# Editing an antibody Fv against Holliday junction resolvase

The starting design was an antibody Fv modelled against Holliday junction resolvase. All structures and changes in binding described here were predicted, not measured.

Target: MPIKVSSAKSKGRRLQQAARDAILAAFPDLEEGDVRSCAMGSQGEDLQLSPAAARAFPFSVECKAKAKGFTVLYDALGQAAGQNDRTPLAVVKQDRRKPLVVIDLDDFLKLVRR

Starting design: VH: EVKLLESGPGLVQPSQTLSLTCTVSGFSLTSYIVSWVRQPPGKGLEWIAAIYTNGKKRYNSALKSRLSINRDTSKSQVFLKMNSLQTEDTAIYFCTRLDVRTNVFYWGPGTMVTVSS VL: DIQMTQSPPSLSASLGDKVTITCQASQDVFFLLAWYQQKPGKAPRQLIRYADERVLGTPSRFSGSGSGRDFSFSISNVASEDIASYYCLQHTRTMTFGAGTKLEIK

Modelled complex:
């Protein structure tokens, strides 16, 4: 079934907020204003970082939420998780594109806060 | 060797101000978060306040109006001040260190504070 | 403020039992949850970091699980030295302890 426009916007806003909150929790020296989710319809980064946040977390973040759009990524990550006790990580590629890394957000945050 | 040691007055009267010192060694206060935690006799643990690596401060919201946390990084000391003491503030007061990167805590042995007339 | 609801408040176990303690957070605390053991008159001892990882020196009979808002802590093969109070701690930006669970051997 097609997702209503208001539902799709709501999923995206919730993911942006969740990602902001996860970053702030992982980097407790930061204040609430150091990581901001962009308003709906804004241009630029989905998460705006202060200079302090960018020093701690030097990434340009795009958030995408879909009901069914990422099944192949989750399947690959699930297969990696079933292999052993190490951190699951999938490497995915389309033809003529560079390979990409897929990792759980929490696992990524554990790595970069090190 | 990482050490934290609390010191304080032991016995204080109601309405007075509590002043506690946590003296640390084996690490820099600019690299770790230091918190104060208390435990009334026979009761659970209660977080009070923290000072972060960059010097920012956070407080337990229920106690915030009576609290002040500060540090002197050159002396390796963290201070807690609590105004308007009541008998319910009787507790063992601990300082603890958190390493954000490893999520490992170190604890001092605690110091008993008794608030009594 | 983040609330931590810890259950049960007390447990009575026989030697060799497996016991389980739960904590529920009022909001997402991600992986920033620790478990503590405290014996009478002693400072708390951290057993678990990252919700599920034993810190150095934690016996393997202690384990943690969960993420987000729902967390469990288990002691397999309970021994007499495990008589203590156990606390969860969320430490996202502020800190909140659970109310604690007192373990006794019957």
């Amino acid at each position: 079934m097609p997702i209503k426009v208001s539902s799709a916007k709501s999923k995206g806003r919730r993911l942006q907020q969740a990602a902001r909150d996860a970053i702030l929790a992982a980097f407790p020296d930061l204040e609430e204003g150091d990581v901001r989710s962009c308003a709906m319809g804004s241009q630029g980064e989905d998460l705006q970082l202060s200079p302090a946040a960018a020093r701690a977390f030097p990434f340009s973040v795009e958030c995408k939420a879909k009901a069914k759009g990422f099944t192949v990524l989750y399947d690959a990550l699930g297969q990696a998780a079933g292999q052993n006790d190490r951190t699951p990580l999938a490497v995915v590629k389309q033809d003529r594109r560079k390979p990409l890394v897929v990792i759980d957000l929490d696992d990524f945050l554990k790595l970069v806060r090190r | 060797e990482v050490k934290l040691l609390e010191s304080g007055p032991g016995l204080v009267q109601p309405s007075q101000t509590l002043s506690l010192t946590c003296t640390v060694s084996g690490f820099s206060l600019t690299s770790y978060i230091v918190s104060w935690v208390r435990q009334p006799p026979g009761k659970g643990l209660e977080w009070i306040a923290a000072i972060y690596t960059n010097g920012k401060k956070r407080y337990n919201s229920a106690l915030k109006s009576r609290l002040s946390i500060n540090r002197d990084t050159s002396k390796s000391q963290v201070f807690l001040k609590m105004n308007s003491l009541q008998t319910e503030d009787t507790a063992i007061y601990f300082c603890t260190r958190l390493d954000v990167r490893t999520n490992v805590f170190y604890w001092g042995p605690g110091t008993m504070v008794t608030v009594s007339s | 403020d983040i609330q931590m609801t810890q259950s049960p408040p007390s447990l009575s176990a026989s030697l060799g039992d497996k016991v389980t303690i739960t904590c529920q957070a009022s909001q997402d605390v991600f992986f920033l949850l620790a478990w503590y053991q405290q014996k009478p008159g002693k400072a708390p001892r951290q057993l678990i970091r990252y919700a599920d990882e034993r810190v150095l020196g934690t016996p393997s009979r202690f384990s943690g699980s969960g993420s987000g808002r729902d967390f469990s802590f288990s002691i397999s093969n309970v021994a007499s030295e495990d008589i203590a109070s156990y606390y969860c701690l969320q430490h996202t930006r502020t800190m909140t302890f659970g109310a604690g669970t007192k373990l006794e051997i019957k």

Antibody residues are marked VH or VL and numbered sequentially along each chain; unmarked residues belong to the target. VH CDR-H1 and CDR-H2 met the target loop from Pro28 to Glu31, while CDR-H3 reached from Pro28 to Arg113 and Arg114. VL lay against two helical patches, one around Ala25 and one around Lys110. This design served as the first lead.

Trial 1. The VH Tyr52→Phe + VH Lys56→Arg substitutions were predicted to reduce affinity greatly. Both CDR-H2 replacements kept the old contacts, the ring against Pro28 and the positive charge paired with Glu31. Nearby, however, VH Arg58 lost its hydrogen bonds to the backbone of Pro28 and Leu30, suggesting that conservative edits can unsettle a neighbour.

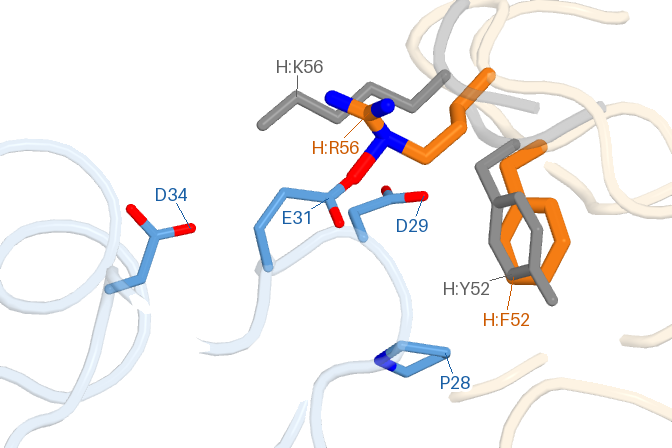
VH Tyr52→Phe + VH Lys56→Arg near Pro28, Asp29 and Glu31, with old side chains gray, new ones orange and target residues blue. Only one of the repeated predictions is pictured each time, with dashes for its possible hydrogen bonds; the text follows the consensus of the predictions, so the two can differ.

Trial 2. What VH Asn54→Lys + VH Lys56→Arg did, in the model, was weaken binding. VH Asn54 had hydrogen-bonded to the Asp29 backbone; the lysine still packed on Asp29 but bonded through its own backbone, forming no salt bridge. The arginine held Glu31, while VL Arg93 lost its salt bridge to Glu32. The two edits' effects could not be separated.

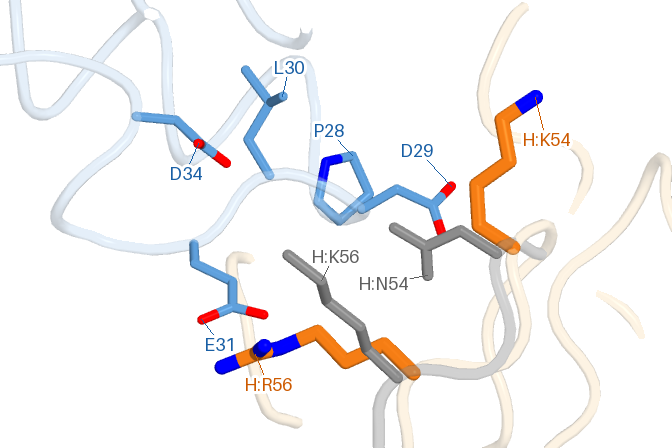
VH Asn54→Lys + VH Lys56→Arg beside Asp29, Leu30 and Glu31.

Trial 3. Given VH Ile33→Leu + VH Tyr52→Gln, the variant was expected to fall far short of the current lead. Both original side chains had packed on Pro28, and the variant could not be placed reliably on the target. Changing the aliphatic branching and replacing a ring with an amide may have spoiled the nonpolar fit around the proline.

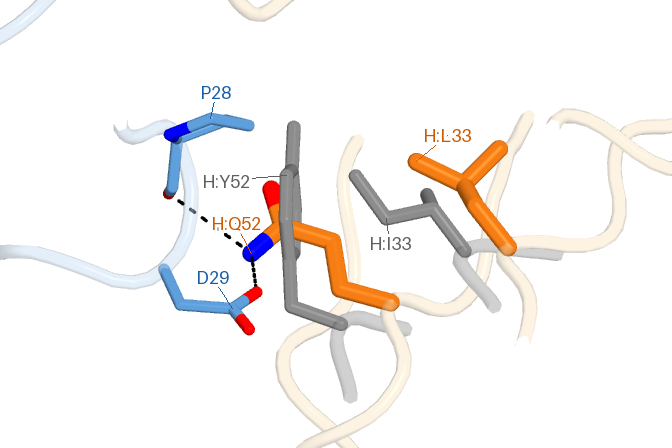
VH Ile33→Leu + VH Tyr52→Gln beside Pro28 and Asp29.

Trial 4. With VH Asn103→Tyr + VL Tyr50→His, predicted binding went down sharply. The asparagine, in CDR-H3, had hydrogen-bonded to Arg113, and the tyrosine, in CDR-L2, had packed on Lys110. No dependable binding mode emerged, so crowding by the new tyrosine and poorer packing by the smaller histidine both remained conjectures.

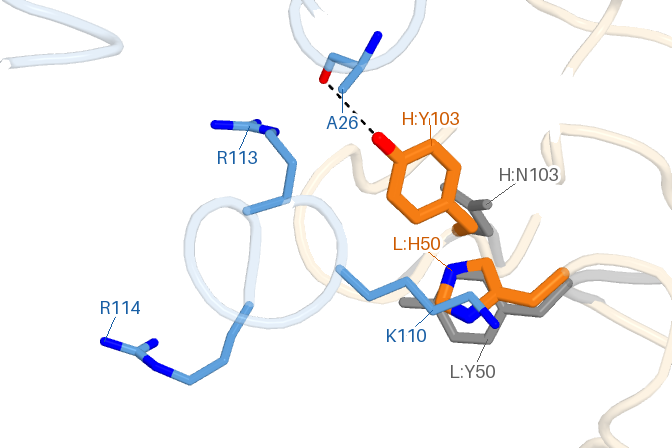
VH Asn103→Tyr + VL Tyr50→His near Lys110, Arg113 and Arg114.

Trial 5. In comparison to the current lead, the binder carrying VL Arg93→Ile showed a large predicted loss of affinity. This CDR-L3 arginine had hydrogen-bonded to the Leu30 backbone, packed on Glu31 and formed a salt bridge with Glu32. Isoleucine has neither charge nor a side-chain hydrogen-bond donor, which may explain why the complex became uncertain.

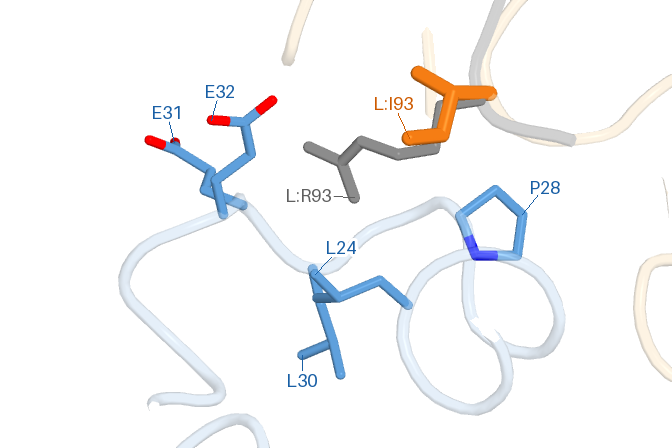
VL Arg93→Ile beside Leu30, Glu31 and Glu32.

Trial 6. The VH Tyr52→Phe substitution alone reduced predicted affinity. The ring still lay on Pro28, but VH Ile33 lost its packing there and VH Arg58 again lost both hydrogen bonds to the target backbone. Since only a hydroxyl had been removed, that group may have helped organize the surrounding side chains.

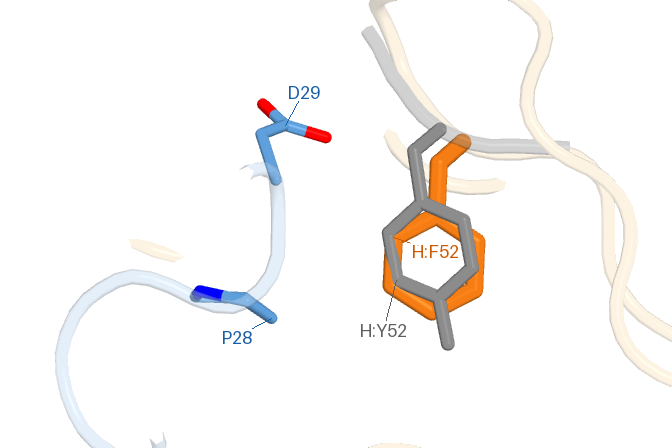
VH Tyr52→Phe beside Pro28 and Asp29.

Trial 7. The modelled effect of VL Leu32→Asn + VL Arg93→Leu was to cut binding severely, leaving the Fv's position in doubt. One edit put a polar amide where CDR-L1 had packed on Ala25; the other put hydrocarbon against the acidic loop. The result echoed trial 5, so the cost of the asparagine itself was unknown.

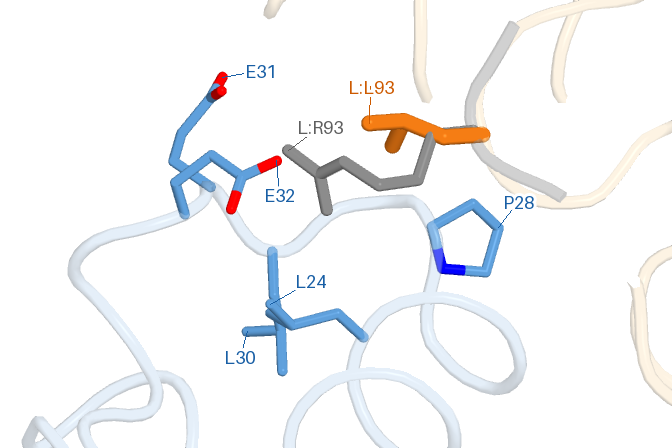
VL Arg93→Leu near Leu30, Glu31 and Glu32, with the variant laid onto the earlier design's pose.

Trial 8. Given VL Phe31→Tyr, the variant was expected to bind far less well than the current lead. The CDR-L1 phenylalanine had packed against Asp106, Leu109, Lys110 and Arg113. This snug site may have lacked room or a bonding partner for a hydroxyl, though the variant's placement was too uncertain to tell.

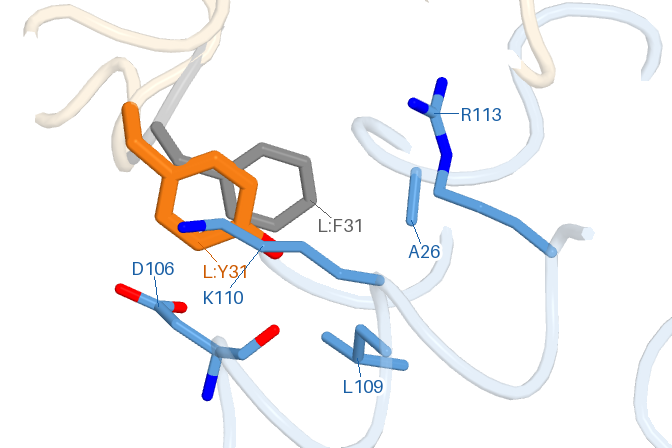
VL Phe31→Tyr among Asp106, Leu109, Lys110 and Arg113, superimposed on the earlier design's pose.

Trial 9. Under VH Lys56→His + VL Phe31→Tyr, computed binding dropped steeply, again without a trustworthy complex. Histidine, shorter and mostly uncharged, is a poor substitute for lysine in a salt bridge with Glu31. Yet the tyrosine alone had caused a large predicted loss, so the histidine could not be judged.

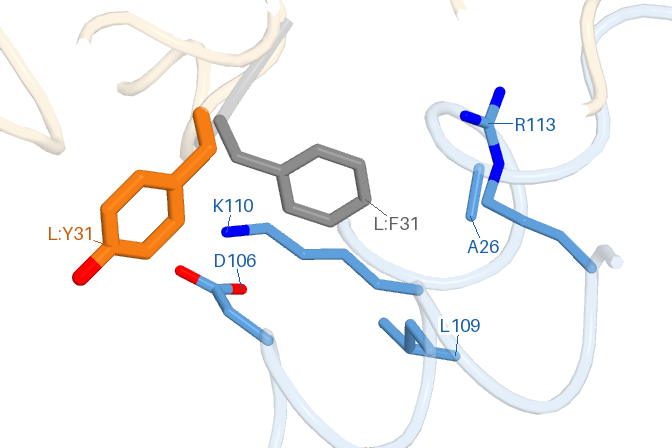
VL Phe31→Tyr near Asp106, Leu109 and Lys110, shown on the earlier design's pose.

Trial 10. Relative to the current lead, the binder carrying VH Arg58→Phe showed a large loss of modelled affinity and no well-defined orientation. The CDR-H2 arginine had hydrogen-bonded to the backbone of Pro28 and Leu30. A phenyl ring cannot donate such bonds and probably left those carbonyls without a partner.

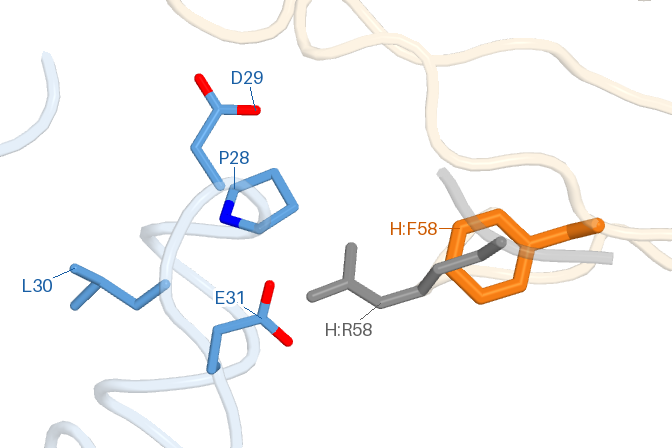
VH Arg58→Phe beside the loop from Pro28 to Glu31.

Trial 11. The VL Thr92→Gln substitution was predicted to lower affinity greatly. The compact CDR-L3 threonine had packed on Ala25, and a longer, more polar side chain may have fitted badly so close to the helix. No reliable structure was obtained to confirm this.

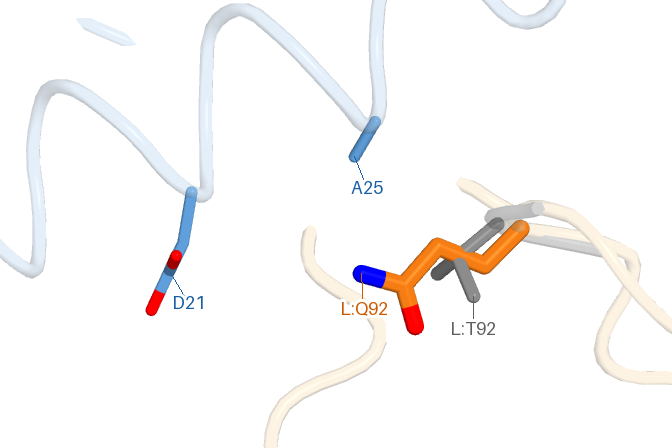
VL Thr92→Gln near Asp21 and Ala25.

Trial 12. What VH Tyr52→Phe + VL Phe31→Met did was reduce predicted binding. The new phenylalanine stayed on Pro28, but VH Ile33 again lost that contact. The flexible methionine touched only Asp106, giving up the ring's packing on Leu109, Lys110 and Arg113, while VL Glu53 gained a salt bridge to Lys110. Because the VH edit was unfavorable alone, the methionine's share was unclear.

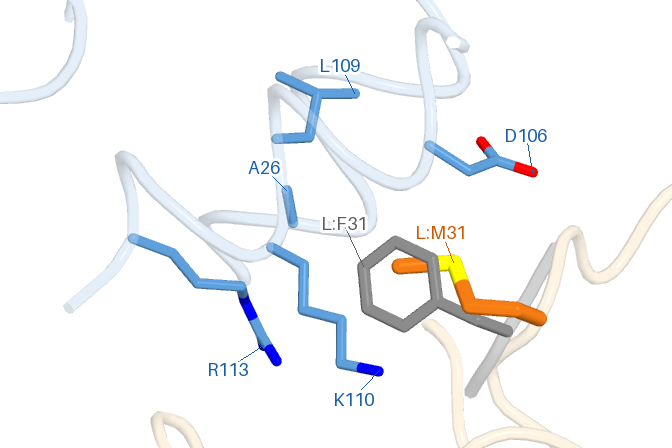
VL Phe31→Met near Asp106, Leu109, Lys110 and Arg113.

Trial 13. Given VH Tyr52→Leu + VH Arg101→Glu, the variant was expected to trail the current lead by a wide margin. The edits removed the ring on Pro28 and reversed the charge of a CDR-H3 residue that had packed on Arg114. Glutamate might in principle pair with that arginine, but no convincing complex formed, and either edit could have been responsible.

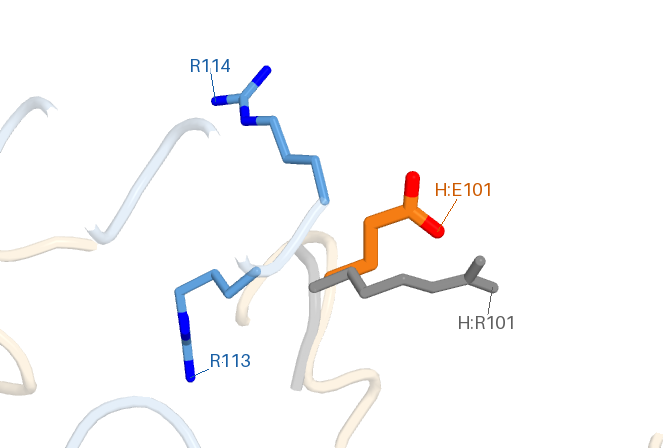
VH Arg101→Glu near Arg113 and Arg114, overlaid on the earlier design's pose.

Trial 14. With VL Glu53→Arg, predicted binding went up. This CDR-L2 glutamate had made no steady target contact, whereas the arginine formed a salt bridge with Asp107, apparently outweighing the like charge of nearby Lys110. Other contacts shifted: VH Val100 gained packing on Arg113 and Arg114, and VL Tyr50 on Arg113. Meanwhile VH Arg101 left Arg114, and Arg113 lost its hydrogen bond with VH Asn103 and its packing with VL Phe31. The variant became the current lead.

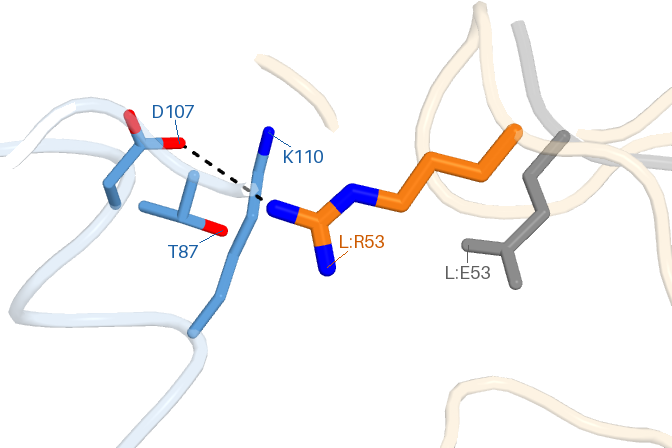
VL Glu53→Arg near Thr87, Asp107 and Lys110.

Trial 15. In comparison to the current lead, the binder that added VH Lys56→Arg + VH Asn103→Ala showed a predicted gain in affinity. The arginine kept the packing and salt bridge with Glu31 and added a hydrogen bond to the Asp29 backbone, a bond absent in trials 1 and 2, where the accompanying edits differed. At VH position 103, asparagine and alanine alike only grazed Arg113. The extra bond was a plausible cause, but neither edit was tested alone. Both were carried forward.

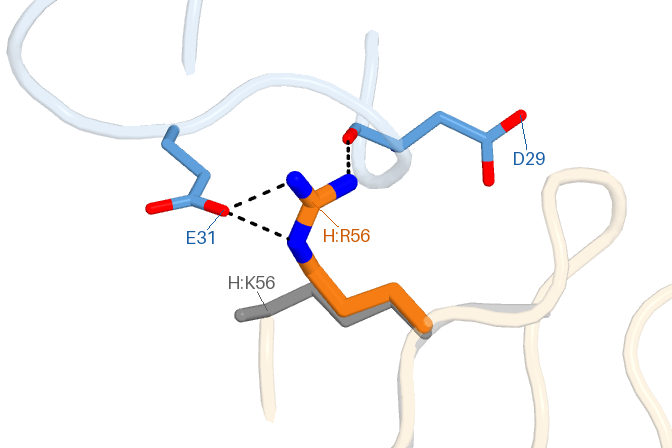
VH Lys56→Arg beside Asp29 and Glu31.

The best design combined VL Glu53→Arg + VH Lys56→Arg + VH Asn103→Ala. It was predicted to bind far better than the starting design, with a confidently modelled interface.

Final design: VH: EVKLLESGPGLVQPSQTLSLTCTVSGFSLTSYIVSWVRQPPGKGLEWIAAIYTNGRKRYNSALKSRLSINRDTSKSQVFLKMNSLQTEDTAIYFCTRLDVRTAVFYWGPGTMVTVSS VL: DIQMTQSPPSLSASLGDKVTITCQASQDVFFLLAWYQQKPGKAPRQLIRYADRRVLGTPSRFSGSGSGRDFSFSISNVASEDIASYYCLQHTRTMTFGAGTKLEIK

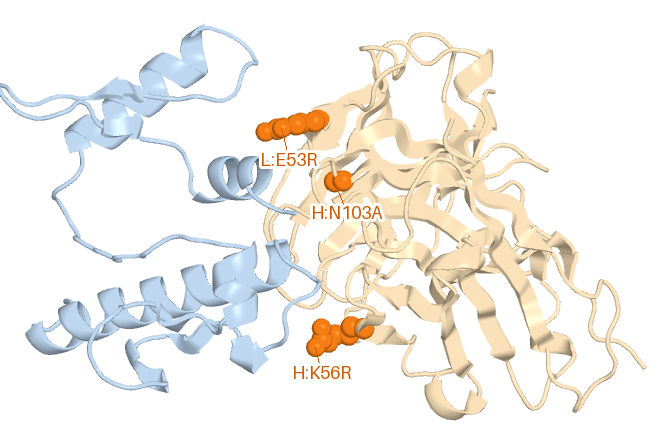
The whole final complex, with the target pale blue, the binder pale orange and side chains that differ from the start as orange spheres.

Against this target, the predictions favored nonpolar packing flanked by positive charges. Pro28 was best met by VH Ile33, VH Val100 and VH Tyr52, hydroxyl included. The acidic loop suited hydrogen-bond donors: VH Thr53 and VH Asn54 at Asp29, VH Arg58 and VL Arg93 at the loop backbone, and VH Arg56, introduced alongside VH Ala103, at Glu31. Ala25 was covered by VL Phe30, VL Leu32 and the compact VL Thr92. The helix around Lys110 favored VL Phe31 and VL Tyr50 for packing, with VL Arg53 reaching Asp107. The predictions argued against hydrophobic replacements for VH Arg58 or VL Arg93, a longer polar side chain at VL position 92, and interchanging phenylalanine and tyrosine at VH position 52 or VL position 31.